Substitutions in a nanobody against an HPt domain-containing protein

The target was an HPt domain-containing protein from Leeuwenhoekiella aequorea.

Target sequence: MITEIPDLNKIKHIAADSKDFEYELIAILKEELPLEINQYYLHLKTQDFIKCAADVHKLKHKISILNMHMSYEFAIIYEDELKLGDNKSSLHFDKILNAMSTFISKI

Starting nanobody, numbered sequentially rather than by an antibody scheme: EVQLVESGGGLVQPGGSLRLSCAASGYTASIRVLGWYRQAPGKGREFVAAIRGKGSTVYADSVKGRFTISRDNSKNTVYLQMNSLRAEDTAVYYCAAISWGDTITIYWGQGTQVTVSS

Predicted starting complex, target first:
Amino acid sequence: MITEIPDLNKIKHIAADSKDFEYELIAILKEELPLEINQYYLHLKTQDFIKCAADVHKLKHKISILNMHMSYEFAIIYEDELKLGDNKSSLHFDKILNAMSTFISKI
Amino acid sequence: EVQLVESGGGLVQPGGSLRLSCAASGYTASIRVLGWYRQAPGKGREFVAAIRGKGSTVYADSVKGRFTISRDNSKNTVYLQMNSLRAEDTAVYYCAAISWGDTITIYWGQGTQVTVSS
């Protein structure tokens, strides 16, 4: 499956004509995303899938702000999978998080 | 849903000051940024200033040094202190709340008129 490419179009729309405001919105992502990813993997390591589902719920907001529509729909399904005590789709979610992290590091 | 109530607009002489207020209510937990935009007649809506919950601020170049945004987190209220007002500051000023809930949403107030005129 091809990994969806993040973009800044939603952030740029909010920032309108202000580059400084665009940078401030990106700063929020750079601050929050690594912490939310680390929390998800901590809970995954201890197999606390209910807490993982809550982490995925937060992470899908970041998926949405990065305009990743297909990954957002997948995250909804994966959140439900985790609530049922299963993480069979975790490898695909890893790829989504990797794409987000890579993108955030380059901007 | 988020509701925004603005106050503080009016008529003022060049060089004068006004202080705008905006109170946010409703589902405020998902709000990441509160701010102000403005729209002059016949022009598009432009960014003025924004503030994060932790207090960091950002300003449009046209208002830096004259306007100050601040926030009272206990009241979910944002303020815009506008000093050294100029004729080109005349516009409808809109409070905005940027929410990162299930969807990204900008909530708008109804607007408050600021007129800078001799």

All the structures and changes in binding described here came from computation, and none was measured.

Round 1. The substitution Gly101→Thr put a small, branched side chain into the binder's CDR3, where the glycine backbone had formed a hydrogen bond with the target's His61. Predicted affinity stayed about the same, and the starting design remained the incumbent. Threonine kept the backbone bond, and the neighbouring binder residue Asp102 made one to His61 as well, while the binder's Arg52 lost its packing against the target's Glu24. A bond made through the backbone needs no particular side chain, which may explain the tolerance.

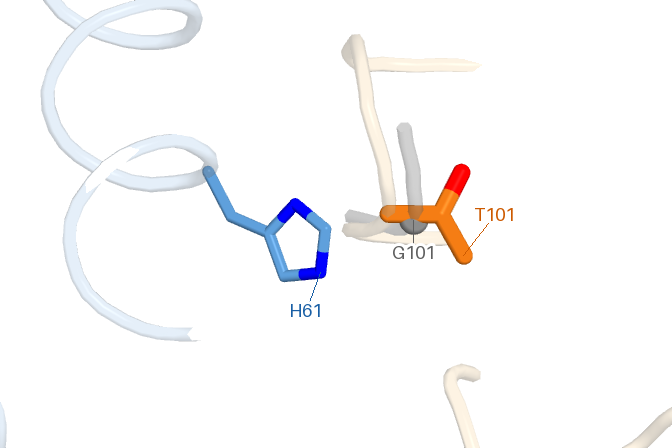
Gly101→Thr is shown beside His61, with the old residue in gray, the new side chain in orange and the target in blue. The close-ups each come from a single predicted structure, whose polar contacts are dashed; a bond that most other predictions lack is treated as absent in the text.

Round 2. Asp102→Leu exchanged an acidic CDR3 residue for a hydrophobic one of similar size. The aspartate had been linked to the target's Tyr72 by a backbone hydrogen bond. The modelled interface neither improved nor deteriorated appreciably, so the incumbent stood. Leucine lost the Tyr72 bond and rested against the target's His61 instead. Either the two contacts were of similar worth or neither mattered much.

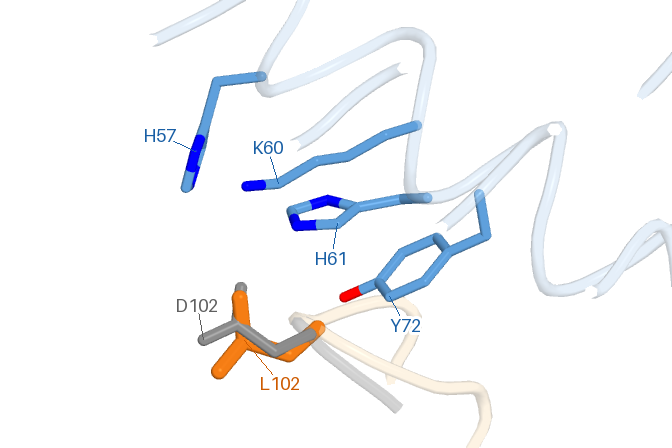
Asp102→Leu is shown with the target's His57, Lys60, His61 and Tyr72.

Round 3. Trp100→Leu shrank a CDR3 side chain that had lain against the target's Ile28, Leu29, Lys62 and Ile65. The variant was predicted to bind about as well as the incumbent and was not kept. Leucine still reached Ile28 and Ile65, but not Leu29 or Lys62. Nearby, the hydrogen bond from the binder's Gly101 to the target's His61 gave way to one from Asp102. This mostly hydrophobic patch apparently did not require the full bulk of tryptophan.

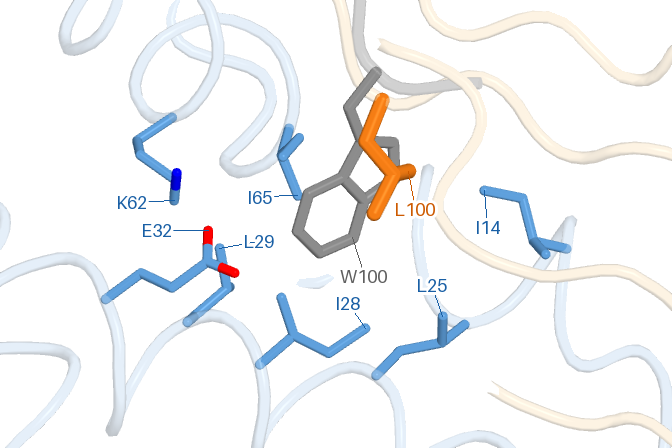
Trp100→Leu is shown among the target's Ile14, Leu25, Ile28, Leu29, Glu32, Lys62 and Ile65.

Round 4. Arg52→Gln removed a positive charge from CDR2. The arginine had formed salt bridges with the target's Glu24 and Glu31 while lying along Glu24 and Ile28. This substitution was predicted to diminish binding and was discarded. Glutamine kept the Ile28 contact and hydrogen-bonded to Glu24, but the salt bridges were gone, and the binder's Ile104 lost touch with the target's Lys10. A shorter, neutral side chain was probably a poor substitute for one that could pair with both glutamates, which lie about two helical turns apart.

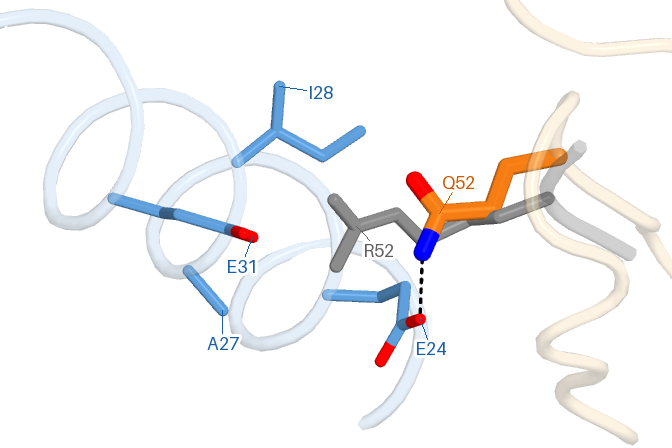
Arg52→Gln is shown facing the target's Glu24, Ala27, Ile28 and Glu31.

Round 5. Arg52→Tyr placed an aromatic ring at the same CDR2 position, where arginine had bridged the target's Glu24 and Glu31 and touched Ile28. Predicted affinity fell steeply, and the incumbent was retained. The variant could not be placed on the target with confidence, so there were no new contacts to interpret. Loss of the charge pairing plausibly contributed, and a rigid ring bearing a hydroxyl may also have been hard to accommodate.

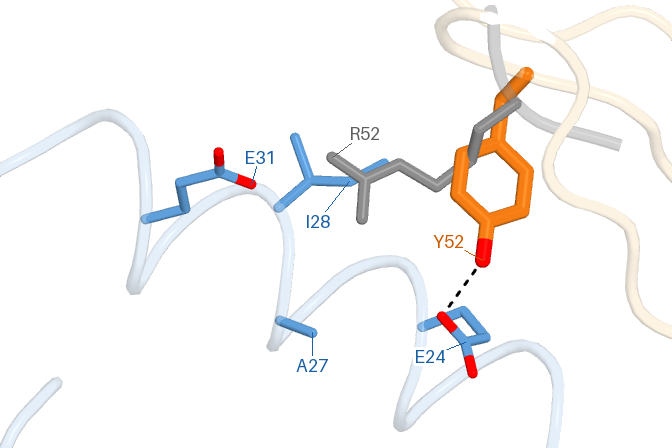
Arg52→Tyr is shown with the target's Glu24, Ala27, Ile28 and Glu31.

Round 6. Val33→Pro altered a CDR1 residue that had sat against the ring of the target's Phe21. The variant was predicted to bind far worse and was dropped. No reliable arrangement of the complex emerged, which left the cause uncertain. Proline restricts the backbone and lacks an amide hydrogen, so it may have disturbed the binder's local structure along with the hydrophobic contact that valine supplied.

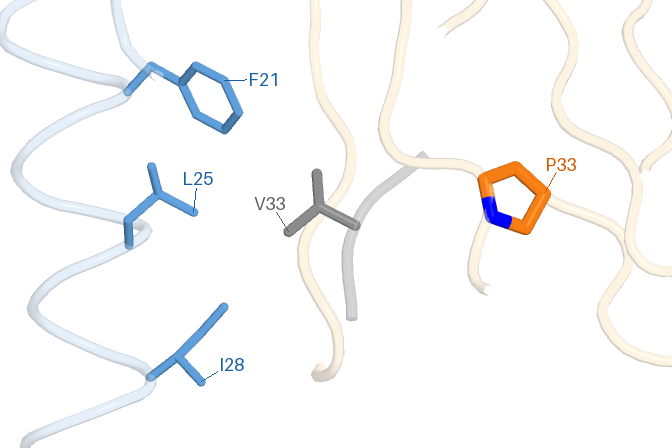
Val33→Pro is shown near the target's Phe21, Leu25 and Ile28, with the variant laid onto the earlier design's pose.

Round 7. Asp102→Ala cut back to a methyl group the CDR3 residue whose backbone had bonded to the target's Tyr72. It was expected neither to help nor to hurt, and the incumbent stayed. The alanine backbone hydrogen-bonded to the target's Ser64 instead, and the binder's Ile104 came away from the target's Ile65. Since aspartate, leucine and alanine all fared alike, position 102 seemed to depend little on its side chain.

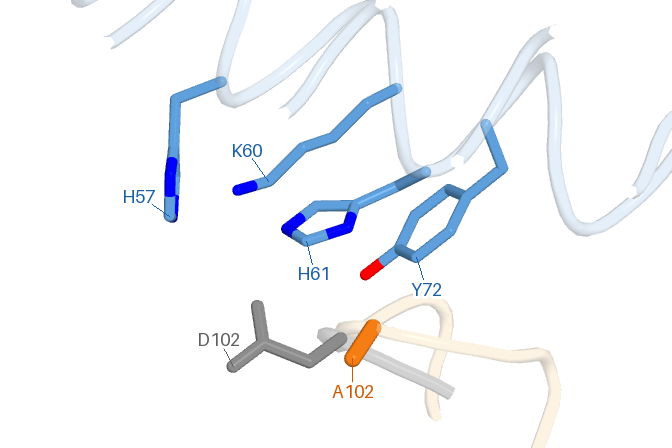
Asp102→Ala is shown with the target's His57, Lys60, His61 and Tyr72.

Round 8. Val58→Ile added a single carbon to a CDR2 side chain that had nestled against the target's Asp20 and Phe21. The modelled interface deteriorated, so valine was kept. Isoleucine touched Asp20 and Glu24 but no longer Phe21. The larger side chain thus traded an aromatic partner for an acidic one, probably a poor exchange for a hydrocarbon group. Even a conservative substitution can matter where the fit is close.

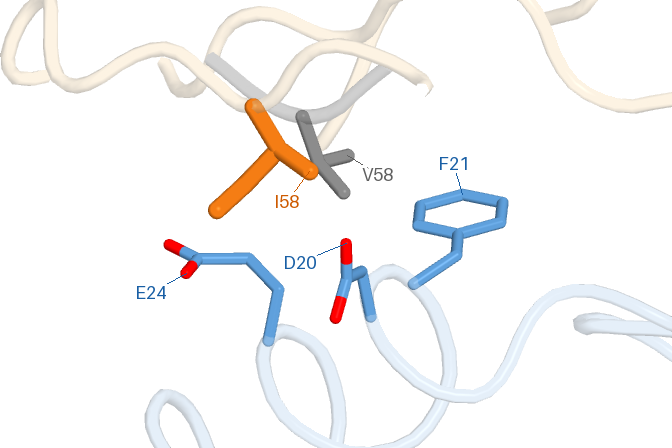
Val58→Ile is shown beside the target's Asp20, Phe21 and Glu24.

Round 9. Arg32→Lys changed the shape of a CDR1 side chain while preserving its positive charge. The arginine had made a salt bridge with the target's Glu32 but had also lain near the like-charged Lys62. The substitution was predicted to boost binding, and the variant became the incumbent. Lysine kept both the salt bridge and the proximity to Lys62, so the differences lay elsewhere. In CDR3, Trp100 reached the target's Leu25 and Asp102 hydrogen-bonded to His61 through backbone and side chain, although Ile104 lost contact with Lys10. The slimmer lysine may have let CDR3 settle more favorably.

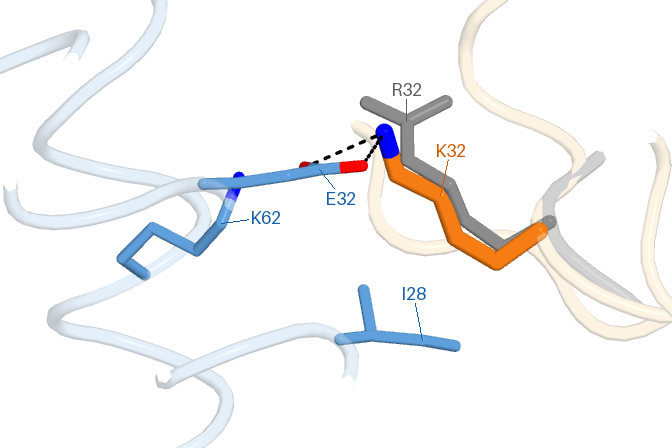
Arg32→Lys is shown with the target's Ile28, Glu32 and Lys62.

Round 10. Gly101→Val, made in the design carrying Lys32, added a branched hydrophobic side chain where the glycine backbone had bonded to the target's His61. Predicted affinity hardly moved, and the incumbent held. Valine only grazed His61, and the contacts around it were redistributed. The binder's Thr103 hydrogen-bonded to the target's Lys10 and Ser64, Ile104 regained Lys10, and Lys32 moved clear of Lys62. Against that, Trp100 lost its contact with Leu25 and a backbone bond to His61. Gains and losses seemed to cancel, and valine, like the similarly sized threonine, was tolerated.

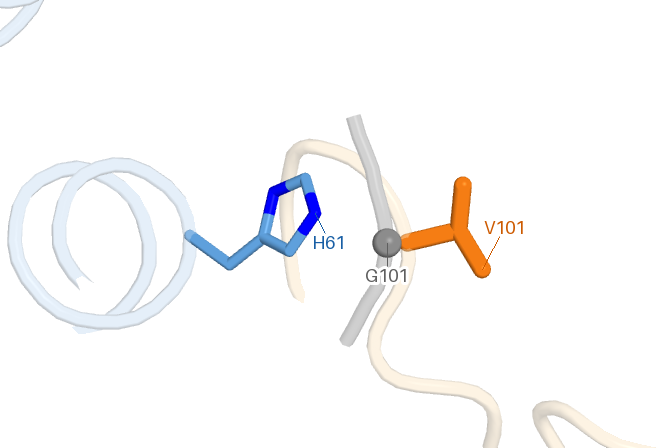
Gly101→Val is shown next to the target's His61.

Round 11. Ser56→Ile replaced a small polar residue in CDR2 with a larger hydrophobic one. The serine had been hydrogen-bonded to the target's Glu24. The variant was predicted to bind better and took over as incumbent, carrying both Lys32 and Ile56. Isoleucine gave up the hydrogen bond and made only marginal contact with Glu24, with no new contact appearing elsewhere. The contacts did not explain the gain, though the result suggested that the serine's bond had been dispensable.

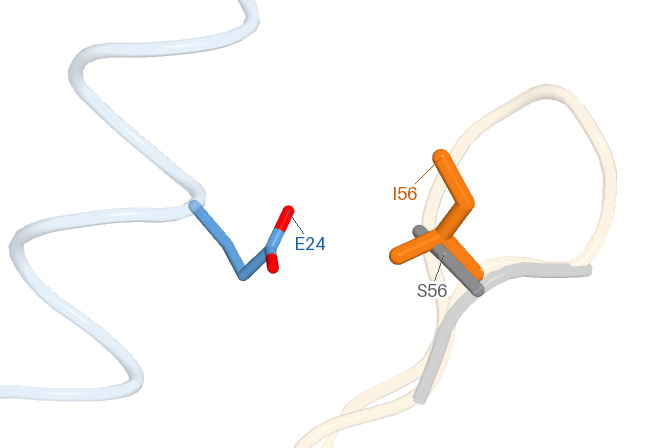
Ser56→Ile is shown next to the target's Glu24.

Round 12. Val33→Glu introduced a negative charge into CDR1 where valine had leaned on the target's Phe21. Predicted affinity fell, and the substitution was not kept. The glutamate lay against the target's Glu24, bringing like charges together, and the whole binder shifted. Its framework residues Tyr37 and Phe47 lost, respectively, a hydrogen bond to the target's Ile14 backbone and contact with Ser18. In the new pose, Phe47 made a backbone bond to Asp20, and Lys32 lay against Ile28 and Glu32, away from Lys62. Repulsion and the missing Phe21 contact probably outweighed these gains. Together with the proline result, this suggested that valine suited the site in both shape and polarity.

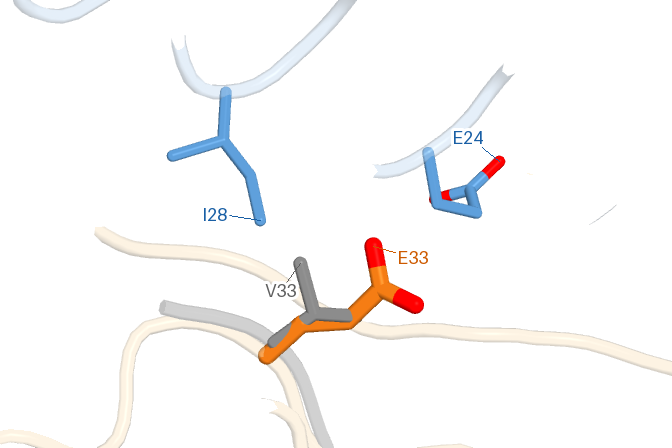
Val33→Glu is shown with the target's Glu24 and Ile28, with the old binder laid onto the new pose.

Round 13. Arg52→Lys kept the positive charge of the CDR2 residue that had paired with the target's Glu24 and Glu31 and rested on Ile28. The change was expected to hurt binding, so arginine stayed. Lysine retained the Glu24 salt bridge and the Ile28 contact and added a hydrogen bond to the Glu24 backbone, but it did not engage Glu31. In CDR3, Ile104 gained contact with the target's Lys10 and Ile14, while Asp102 lost its backbone bond to His61. Charge alone was apparently insufficient: arginine's longer reach and broad guanidinium group probably allowed it to serve both glutamates. The same exchange had been favorable at position 32, where the side chain paired with Glu32 alone.

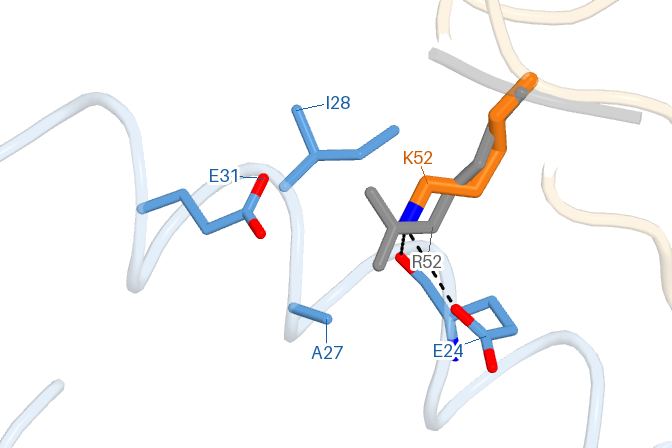
Arg52→Lys is shown facing the target's Glu24, Ala27, Ile28 and Glu31.

Round 14. Arg52→Tyr was made again, now in the presence of Lys32 and Ile56, removing the arginine that spanned the target's Glu24, Ile28 and Glu31. The modelled interface deteriorated severely, and the incumbent was unchanged. As before, the prediction gave no trustworthy placement of the binder. A similar result in both backgrounds suggested that the difficulty lay with tyrosine at this position.

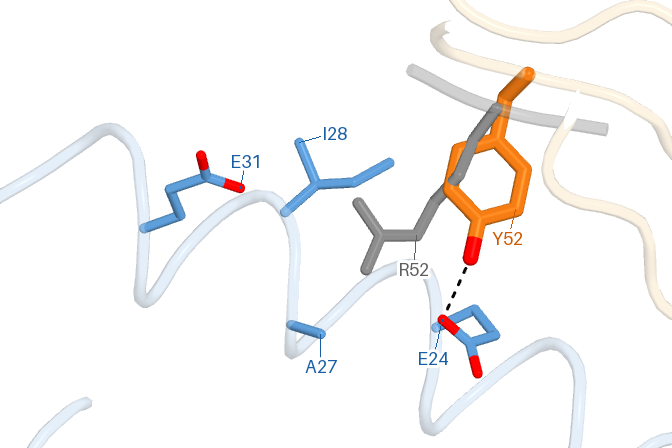
Arg52→Tyr in the binder carrying Lys32 and Ile56 is shown with the target's Glu24, Ala27, Ile28 and Glu31.

Round 15. Gly101→Leu put a longer hydrophobic side chain on a CDR3 residue that, in the incumbent, only brushed the target's His61. This variant was predicted to bind worse and was set aside. Leucine itself did no more than brush His61. As with valine, the binder's Thr103 bonded to the target's Lys10 and Ser64, Ile104 reached Lys10, and Lys32 left the vicinity of Lys62. However, Trp100 lost Leu25 and Asp102 lost a hydrogen bond to His61. The extra bulk may have disturbed the loop while earning no useful contact of its own.

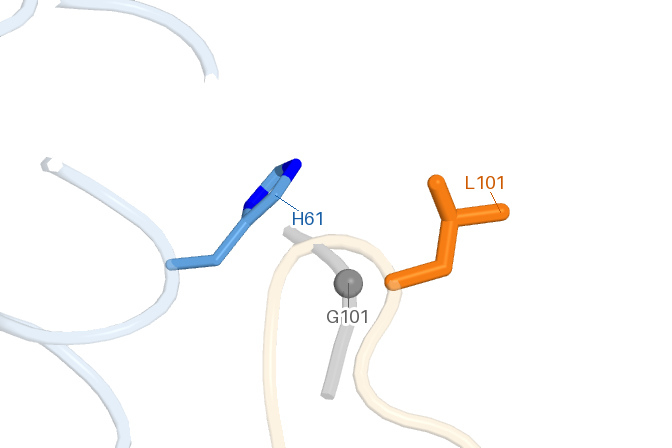
Gly101→Leu is shown next to the target's His61.

Round 16. Gly101→Trp placed the largest side chain at the same spot, where glycine had scarcely met the target's His61. It was predicted to diminish binding, and glycine was retained. The indole found no substantial contact either. The binder's Ile104 gained the target's Ile14 and Lys32 drew away from Lys62, but the Trp100 contact with Leu25 and the Asp102 bond to His61 were again lost. Across the series, threonine and valine were tolerated whereas leucine and tryptophan were not, which pointed to a limit on size.

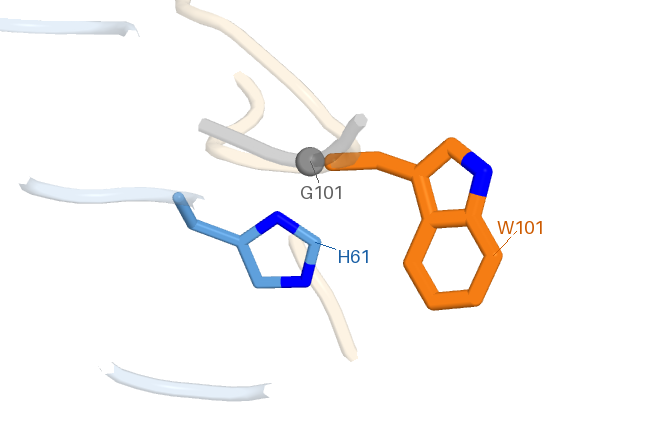
Gly101→Trp is shown next to the target's His61.

Round 17. Ser30→Leu changed a CDR1 residue that had made no persistent contact with the target. Predicted affinity fell, leaving the incumbent in place. Leucine had no lasting contact either. In CDR3, Trp100 lost the target's Leu25 while Ile104 gained Ile14. Any effect was presumably indirect, perhaps through the shape of CDR1, and the contacts gave no firm explanation.

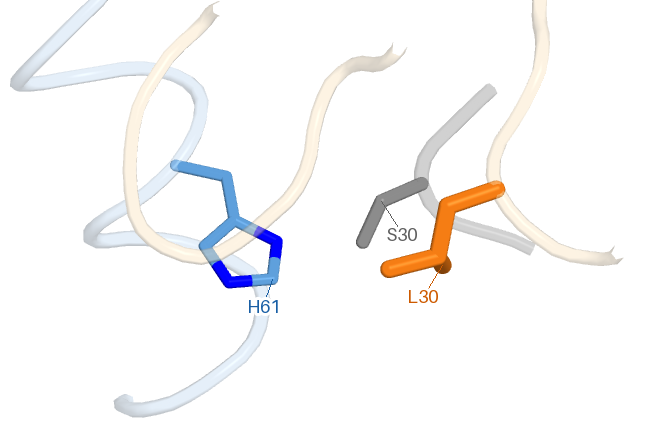
Ser30→Leu is shown with the target's His61.

Round 18. Trp100→Phe substituted a smaller aromatic ring in CDR3. In the incumbent, tryptophan had touched the target's Leu25, Ile28, Leu29, Lys62 and Ile65, and its backbone had bonded to His61. The modelled interface improved, and this variant became the incumbent. Phenylalanine kept all the aliphatic partners while giving up Lys62 and the His61 bond. The binder's Lys32 settled against the target's Ile28, away from Lys62, and Thr103 hydrogen-bonded to Lys10 and Ser64. Arg52 lost its packing against Glu24, though not the salt bridge, and Asp102 lost its backbone bond to His61. Phenylalanine probably matched the hydrophobic patch well, covering more of it than leucine had in the starting design while leaving its neighbours more room than tryptophan.

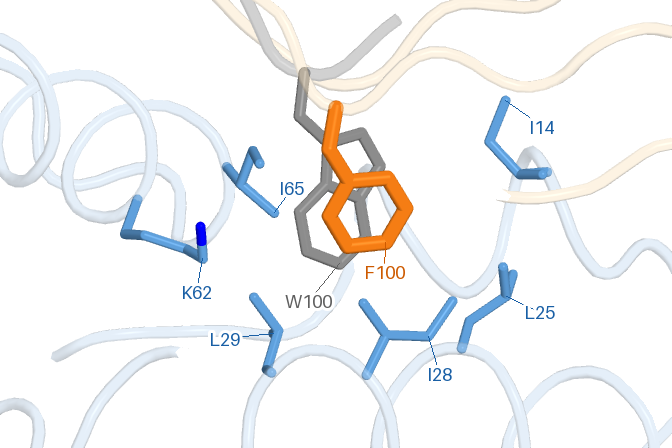
Trp100→Phe is shown among the target's Ile14, Leu25, Ile28, Leu29, Lys62 and Ile65.

Round 19. Arg52→Phe put a purely hydrophobic ring in place of the CDR2 arginine, which still paired with the target's Glu24 and Glu31 and touched Ile28. The variant was predicted to bind worse and was not adopted. Phenylalanine made broad contact with the target's Phe21, Glu24, Leu25 and Ile28. The binder's Lys54 formed a salt bridge with Glu31, Ile56 pressed against Glu24, and Asp61 moved away from the like-charged Asp20. These gains apparently could not replace the arginine's salt bridges. Unlike tyrosine, phenylalanine could be placed on the target, so a ring as such was not excluded, but no replacement at this position matched arginine.

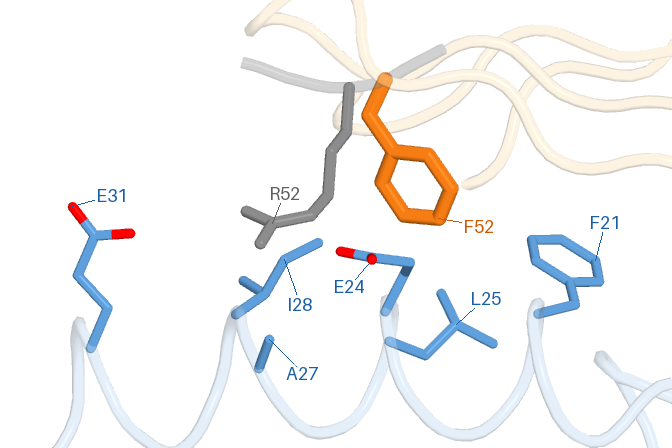
Arg52→Phe is shown with the target's Phe21, Glu24, Leu25, Ala27, Ile28 and Glu31.

The best design overall was the incumbent from round 18, which carried Arg32→Lys, Ser56→Ile and Trp100→Phe. It was predicted to bind far better than the starting nanobody, and its interface was modelled with confidence.

Final sequence: EVQLVESGGGLVQPGGSLRLSCAASGYTASIKVLGWYRQAPGKGREFVAAIRGKGITVYADSVKGRFTISRDNSKNTVYLQMNSLRAEDTAVYYCAAISFGDTITIYWGQGTQVTVSS

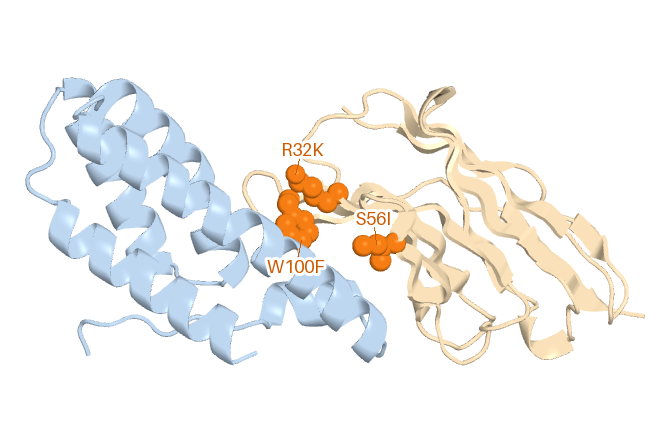
The whole final complex is shown with the target in pale blue, the binder in pale orange and the side chains that differ from the start as orange spheres.

For this target, the predictions favored closely fitted hydrophobic side chains on a largely helical surface. The target's Phe21 was surrounded by the binder's Val33, Phe47, Ala50, Val58 and Ile98, and valine was preferred to the alternatives tried at 33 and 58. The patch formed by the target's Leu25, Ile28, Leu29 and Ile65 was best served by phenylalanine at binder position 100. The binder's Ile98, Ile104 and Ile106 covered the target's Ile14, whose backbone bonded to Tyr37, although these binder residues were never varied.

The predictions also favored positive charges opposite the target's acidic residues, with shape chosen to suit each site: arginine at 52 to span Glu24 and Glu31, and lysine at 32 to pair with Glu32. The untested framework residue Lys64 paired with the target's Asp20. Isoleucine was preferred to serine at binder position 56 for reasons that remained unclear, and position 102 accepted varied side chains. The predictions argued against replacing the binder's Arg52, especially with tyrosine, and against proline or a negative charge at 33, isoleucine at 58, leucine at 30, and side chains as large as leucine at 101.